Side-chain substitutions in a minibinder against immunity protein Imm1

The binder covered a stretch of β-sheet and its bordering loops on the immunity protein Imm1 from Pseudonocardiaceae. This surface presented two tryptophans, a polar middle containing glutamine, histidine and arginine, an acidic loop and the C-terminal tail. All structures and outcomes here are a prediction model's estimates, presumably reasonable but never measured.

Target sequence: MVALRAWYDPDNDDEPIIVGTTADVDTFLDRLQADRAAMQVPPLMQLSRRDAEGWAVLHIGVNTDRGVLAHTDATGSFVTTNGTATDQPLTYDYMGHVREVPGNAEVPLDDVRRAVHEFVITNGARPTSVEWQPDEV

Starting binder, 83 residues: QKKRRYRISYAIMNEVVYELIKLAVNKKLSKEELIEEALEKFKEYLSSDGEDVDDLTAEEAKERLEDFGADDLFDLADKIRNQ

The predicted pose of the binder on its target:
């Protein structure tokens, strides 16, 4: 099982947490969900694979009962969509730094959890259990 | 040997490299364009942490990317630009 690198904790920004199982990632998702209650801006973490086969990165934002995902690898960059017309961007907090996402990017948190599990199980493939839109820069 | 005046955490380096991957894929930037974007992003992150970064240069940004092992990014950018 390949180990993924998780980045979330601003107090430990030089040492990733290693994620090898869906139980490991659920611990982080539960932490983000709990932390959300005390934050004005919802938290976002990074989960990545970086090895000889290349890069795959998943950004995971948790906003109470909803969340967002962004997936990037050599073939493209995508963010989730709930299928509505986009609106004003939403703001998430990556380790104290602003991250904006499209206003229609939030999906139900249960969908976020299933997709994150898929990313872990596939070792970095873009999850198929949610809808995606191109993540335009 | 104190050539580096600024601490950039692994978390921030990893995020900057990620943002550069997006640019390489979406905008087909050259290596030198990616280095200039990295400089801007390093300045943004360091300034938001309260650092005065007016003297951070593109050469220092390139060196930090290379030390972090971002050669895969430059190889990716070359592949994308060739197609």

The binder's first helix ran from the acidic loop to the tail and made most of the contacts, with three other helices contributing the rest. Each mutant was compared with the template, the best design up to that point, and its substitutions were carried forward only if it was superior. Substitutions always refer to the binder, and residues of the target are identified as such.

1. Ser9Ala + Leu23Val + Asn26Asp was inferior to the starting design by the score. In the template, Ser9 lay against target Asp13, Leu23 and Asn26 touched target Val137, and Asn26 hydrogen-bonded to the backbone of target Asp135. The mutant could not be placed reliably. Aspartate lacks asparagine's donor group and may have been repelled by the acidic tail.

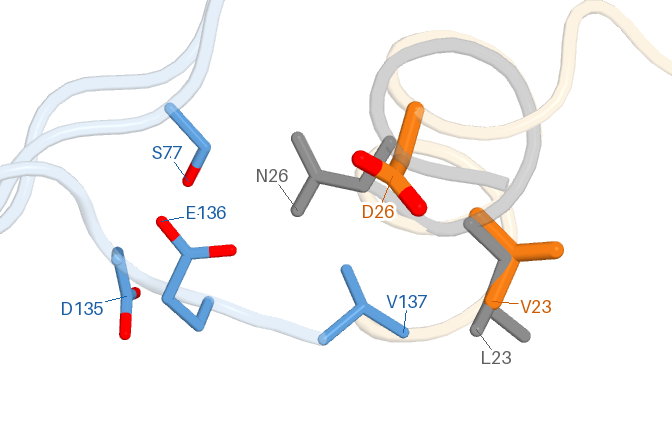
Asn26Asp and Leu23Val near target Asp135, Glu136 and Val137, with old side chains gray, new ones orange and target residues blue. Dashes in these pictures mark polar contacts in a single prediction; the discussion ignores those that don't recur across predictions.

2. Ser9Ala + Phe68Met proved far inferior. Ser9 had met the acidic loop, while the backbone of Phe68, in helix 3, had bonded to target Arg50. No dependable complex emerged to explain the loss. A serine just before a helix often caps it, so removing that hydroxyl may have unsettled helix 1.

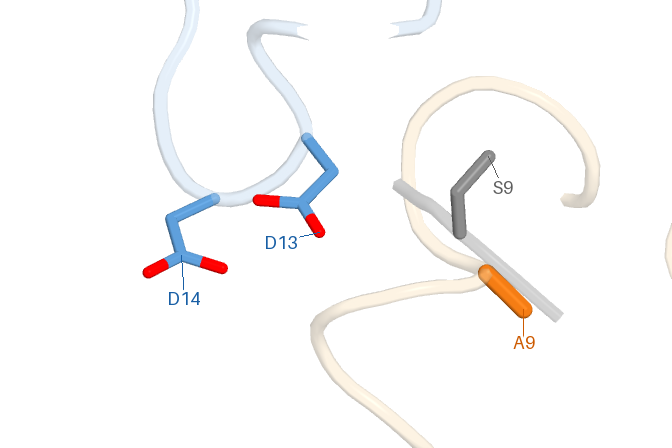
Ser9Ala beside target Asp13 and Asp14.

3. The score rated Glu15Asp + Phe68Met + Asp72Gly inferior. Glu15 had hydrogen-bonded to target Gln46 and His59 and formed a salt bridge with target Arg99, and Asp72 had rested on target Trp55. The mutant's position was uncertain, but the shorter aspartate might have fallen short of its partners, and glycine might have loosened helix 4.

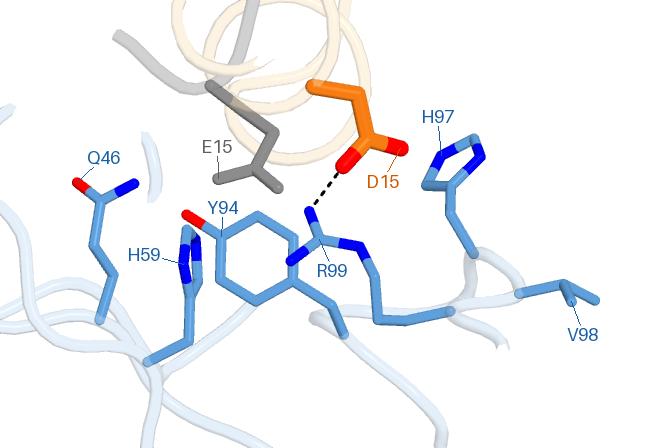
Glu15Asp among target Gln46, His59, Tyr94 and Arg99.

4. Val17Leu + Ile21Leu was superior by the score and became the template. The two positions, a turn apart on helix 1, still touched target Trp55, and position 21 also retained target Thr72. Binder Leu73 joined them on the tryptophan, although some polar contacts elsewhere disappeared. Leucine suits a helix better than β-branched valine or isoleucine, and the pair probably also fitted the indole ring more snugly.

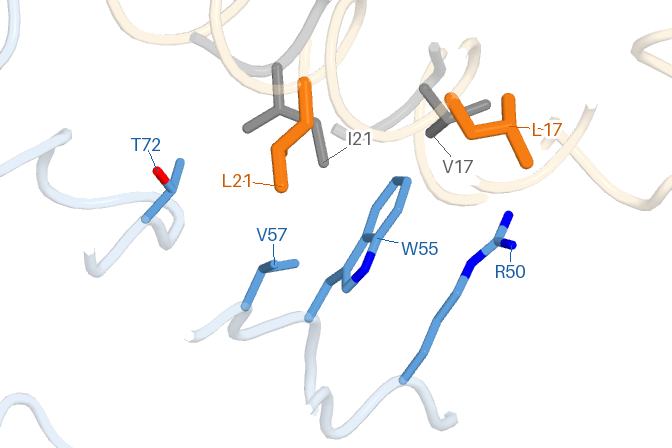
Val17Leu and Ile21Leu with target Arg50, Trp55, Val57 and Thr72.

5. Tyr10Glu + Leu17Val + Ala61Val gave an inferior mutant. Glu10 kept tyrosine's contact with target Trp7 and gained a backbone bond to target Asp13, but left target Asp14. Val17 still reached target Trp55, whereas binder Leu21 no longer did, suggesting that the two leucines had supported each other. Position 61 made no consistent contact in either form.

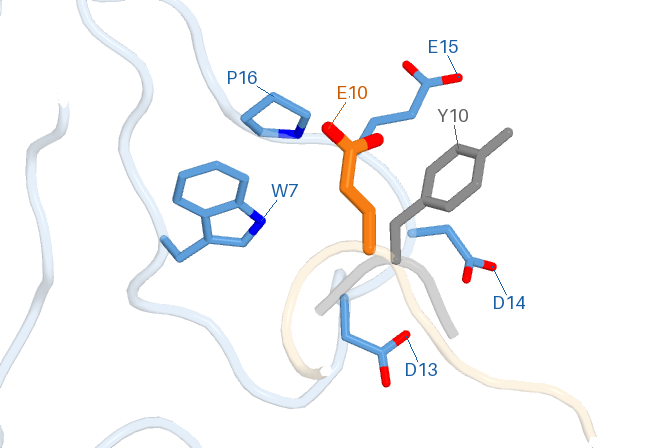
Tyr10Glu near target Trp7, Asp13 and Asp14.

6. With Glu15Arg + Leu23Phe the score was essentially unchanged, and the template stood. Arg15 stayed against target Tyr94 but exchanged the salt bridge to target Arg99 for a hydrogen bond to the backbone of target Val98. Phe23 touched target Val137 as leucine had. New contacts between binder Tyr18 and target Arg99 may have helped offset the charge reversal.

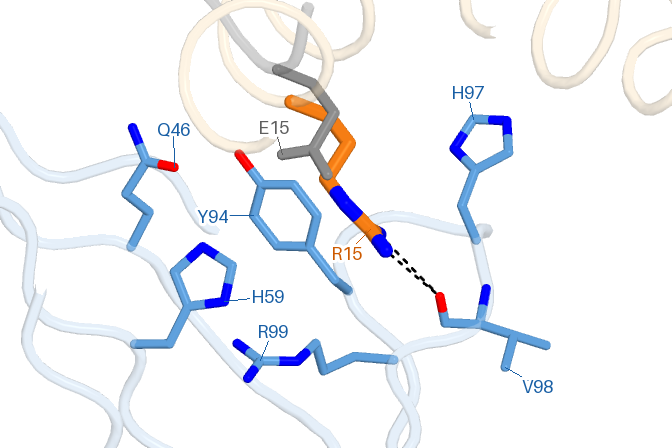
Glu15Arg with target Tyr94, Val98 and Arg99.

7. Tyr18Gln + Leu73Val scored about level with the template and was not retained. Gln18 preserved the contacts with target Val57 and His59 and added target Trp55, which binder position 73 also continued to touch. An aromatic ring therefore seemed dispensable at position 18, in the middle of helix 1.

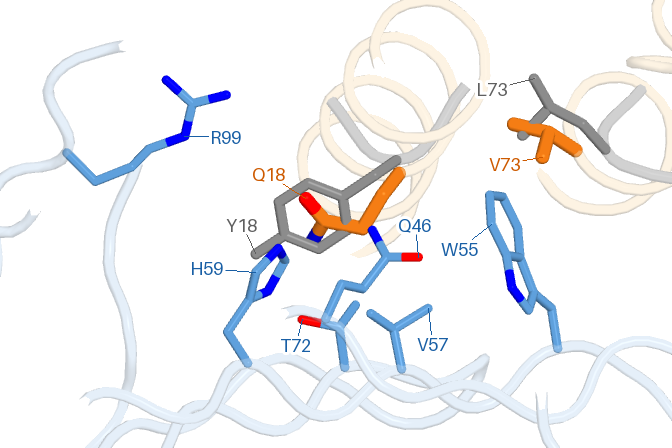
Tyr18Gln and Leu73Val around target Trp55, Val57 and His59.

8. Tyr18Phe + Lys27Val came out inferior. Phe18 extended its contacts to target Thr72 and Arg99, and Val27 sat against target Val137, which lysine had only grazed. However, binder Asn26 traded its bond to the backbone of target Asp135 for one to target Ser77, and binder Leu76 left target Ala74. The extra nonpolar contact apparently did not compensate.

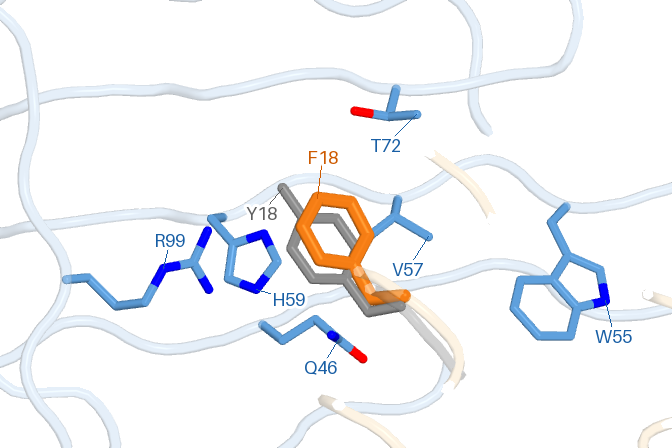
Tyr18Phe among target Val57, His59, Thr72 and Arg99.

9. By the score, Ala11Gln + Phe68Arg + Ala70Lys was greatly inferior, and no trustworthy arrangement was found. Ala11 had lain close enough to target Asp13 for their backbones to hydrogen-bond, so glutamine may have been too large. The other two substitutions put positive charges at positions that had skimmed target Arg50, a second possible cause.

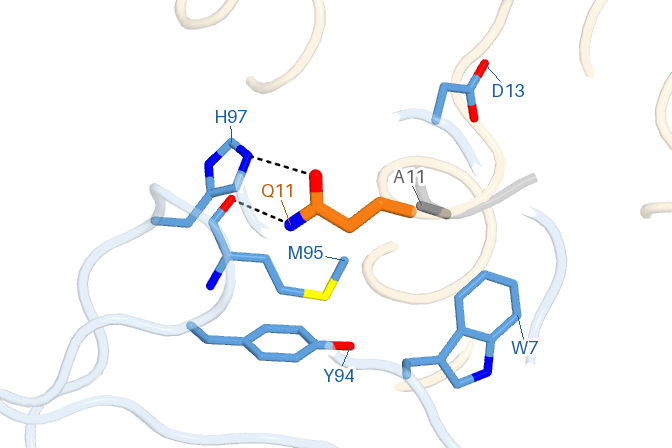
Ala11Gln with target Trp7, Asp13, Tyr94 and Met95.

10. Ser9Asn + Ala70Trp was far inferior to the template. Asn9 gained a hydrogen bond to target Asp13, and Trp70, like alanine, scarcely reached target Arg50. Meanwhile binder Leu17 and Leu73 lost target Trp55, and binder Leu21 lost target Thr72. The bulky tryptophan in helix 4 may have disturbed this hydrophobic cluster, outweighing the polar gains.

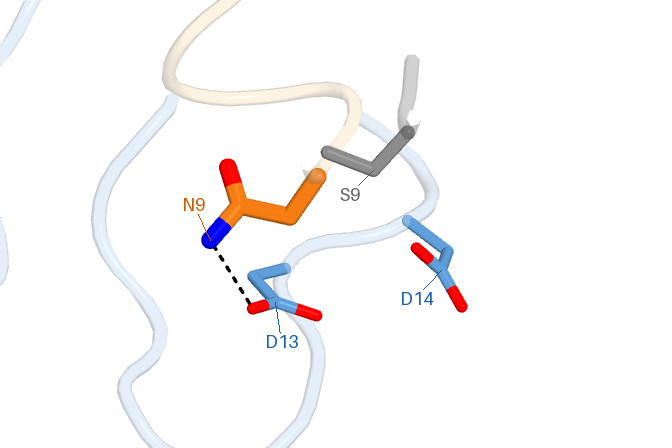
Ser9Asn next to target Asp13 and Asp14.

11. Arg7Glu + Leu17Glu + Asp72Glu produced a much inferior score. Reversing the charge at loop position 7 removed a salt bridge to target Asp14. Glu17 abandoned target Trp55 to pair with target Arg50, which binder position 72 no longer engaged. Repulsion from the acidic loop and the loss of leucine from the tryptophan were both plausible costs.

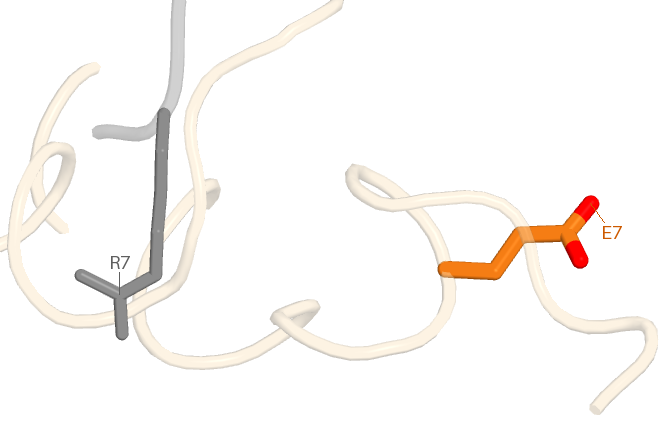
Arg7Glu, with the old binder laid onto the new pose and no target residue near enough to draw.

12. Tyr10Gln + Tyr18Ser + Asp72Glu was rated superior and replaced the template. Gln10 kept target Trp7 and Asp14 as neighbors and added backbone hydrogen bonds to the acidic loop. Ser18 touched target Val57 and bonded to target Gln46, while Glu72 preserved the salt bridge to target Arg50. Binder Glu15 recovered its bonds to target Gln46 and His59, perhaps because the small serine left it room, although no substitution was tested alone.

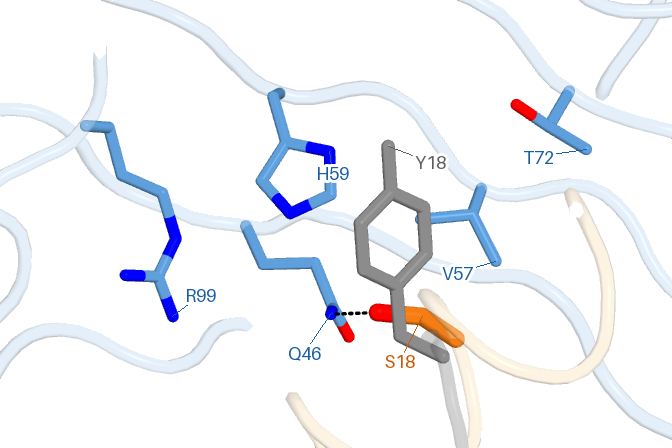
Tyr18Ser near target Gln46, Val57 and His59.

13. The score placed Ser18Glu + Ser48Asp far below the template. Glu18 made the same contacts as serine, but Asp48, in helix 2, lost the hydrogen bond to target His97. So small a change in contacts hardly explained so inferior a result; the cost of stripping water from two new carboxylates may have contributed.

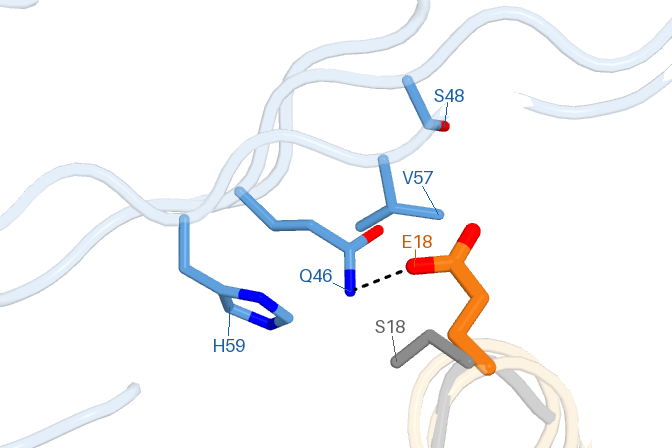
Ser18Glu with target Gln46, Val57 and His59.

14. Asn14Arg + Glu72Ala was inferior. Arg14 still lay on target Trp7 but brought its charge close to target Arg5, and Ala72 gave up the salt bridge to target Arg50. Binder Glu19 also lost its pairing with target Arg99. Less favorable electrostatics was the likely explanation.

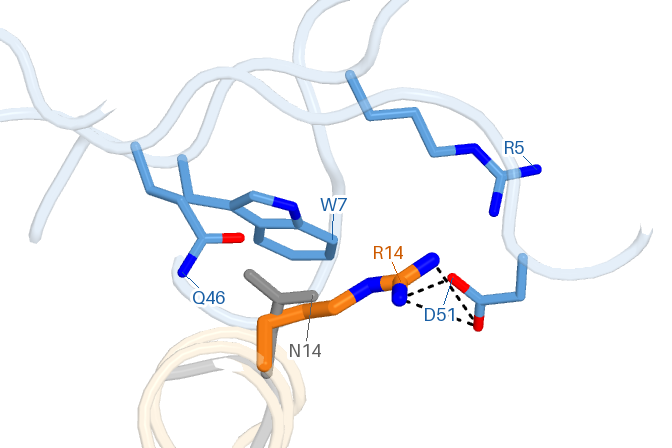
Asn14Arg beside target Arg5, Trp7 and Gln46.

15. Ala11Leu + Asn14Arg + Glu15Asp ranked as far inferior. Leu11 reached target Pro10 but lost alanine's backbone bonds to target Asp13 and Tyr94, and binder Gln10 lost its bonds to the acidic loop, as though the helix had been wedged away. Arg14 approached the like charge of target Arg50. Asp15 kept the salt bridge to target Arg99 but no longer bonded to target Gln46 or His59.

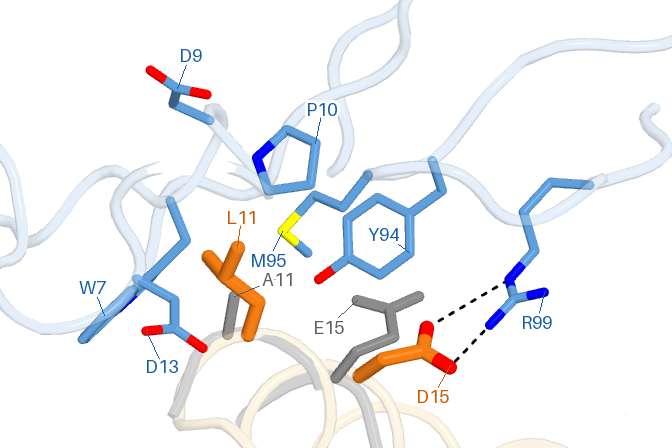
Ala11Leu and Glu15Asp among target Trp7, Pro10, Asp13, Tyr94 and Arg99.

16. Asn14Met + Phe68Ala earned a superior score and was carried forward. Met14 lay against target Trp7 and had a backbone hydrogen bond to target Gln46; its flexible, uncharged chain probably suited the indole. Ala68 bonded through its backbone to target Arg50, which phenylalanine had only brushed in the template. Binder Arg7 regained its salt bridge to target Asp13, while binder Ser18 lost its bond to target Gln46.

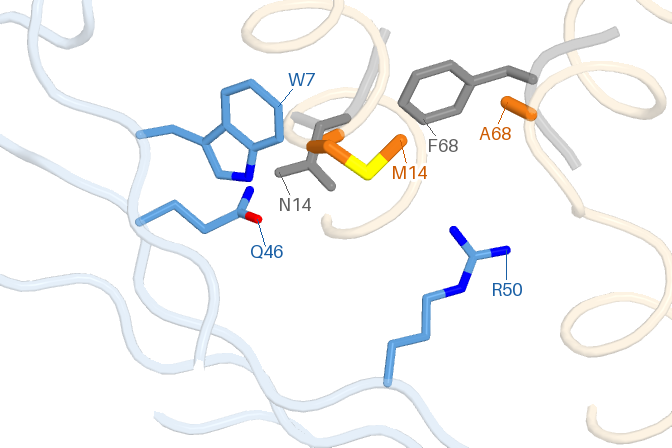
Asn14Met and Phe68Ala with target Trp7, Gln46 and Arg50.

17. Ala11Arg + Val25Ala was greatly inferior by the score and yielded no credible complex. Ala11 had nestled among target Trp7, Asp13 and Met95, where arginine was unlikely to fit, in keeping with the glutamine and leucine mutants. Shortening Val25 may also have sacrificed its contact with target Ala74 and Gly76.

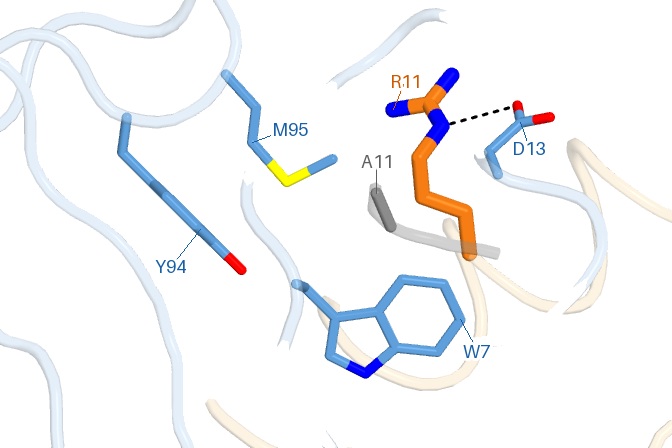
Ala11Arg among target Trp7, Asp13, Tyr94 and Met95.

18. Leu17Thr + Leu21Gln + Ser48Asp turned out far inferior. Thr17 and Gln21 still touched target Trp55, and Gln21 even bonded to its backbone, but polar groups presumably covered the ring less favorably than leucines. Asp48 again lacked the bond to target His97. Hydrogen bonds from binder Asn26 and Tyr45 to the target were lost as well.

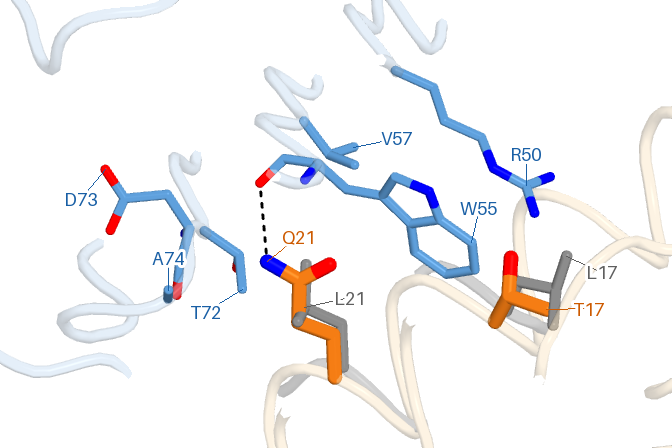
Leu17Thr and Leu21Gln near target Trp55, Thr72 and Asp73.

19. For Arg7His + Gln10Glu + Ser18Tyr the score was inferior. His7 offered a hydrogen bond to target Asp14 in place of salt bridges to both loop aspartates. Glu10 kept glutamine's contacts but added negative charge beside them. Tyr18 touched more of the sheet than serine, adding target His59 and Thr72, so the poorer charge match at the loop was a plausible cause.

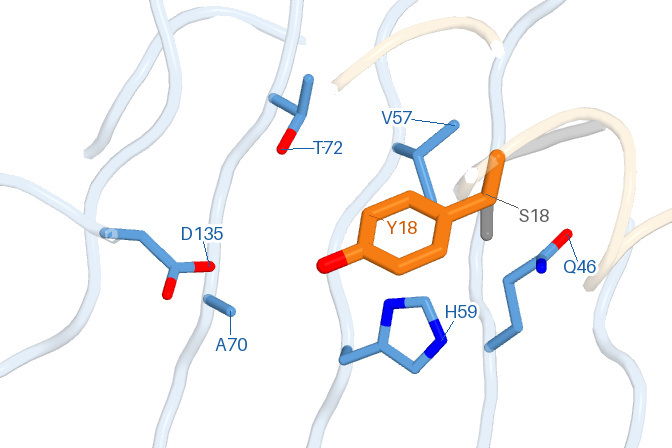
Ser18Tyr with target Val57, His59 and Thr72.

The best design was mutant 16, far superior to the start by the score and with a confidently predicted interface. It carried Tyr10Gln + Asn14Met + Val17Leu + Tyr18Ser + Ile21Leu + Phe68Ala + Asp72Glu.

Final binder: QKKRRYRISQAIMMEVLSELLKLAVNKKLSKEELIEEALEKFKEYLSSDGEDVDDLTAEEAKERLEDAGADELFDLADKIRNQ

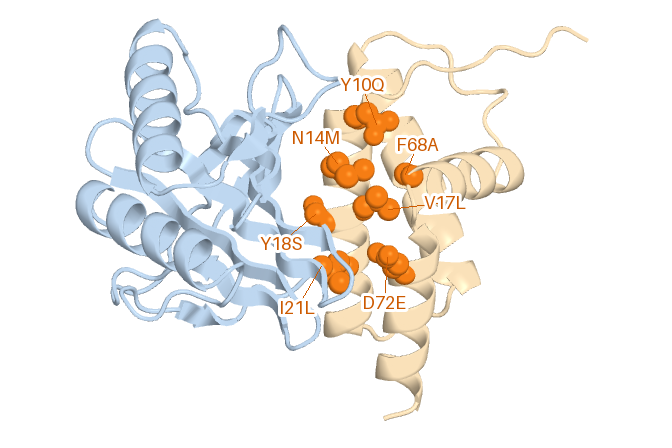
The final complex, with the target pale blue, the binder pale orange and the side chains that differ from the start as orange spheres.

Because substitutions always came in groups, the preference at any one position remained an inference. The predictions favored a helix that began tight against the target's acidic loop, with binder Arg7 pairing with the aspartates, Ser9 retained, a neutral Gln10, and a small Ala11 that allowed the backbones to hydrogen-bond. They favored nonpolar cover for both tryptophans: binder Met14 on target Trp7, and binder Leu17, Leu21 and Leu73 on target Trp55.

Over the polar middle, the preferred pair was a long Glu15, reaching target Gln46, His59 and Arg99, beside a small Ser18, although arginine at 15 and glutamine at 18 were tolerated in an earlier template. At the edges, the best model used neutral hydrogen-bonding side chains, Asn26 toward the backbone of target Asp135 and Ser48 toward target His97, while a small Ala68 presented its backbone to target Arg50.

The changes to avoid, as far as predicted binding goes, were enlarging position 11, shortening Glu15, placing arginine at 14, making 17 or 21 polar, enlarging position 70, and introducing acids at 7, 10, 18, 26 or 48.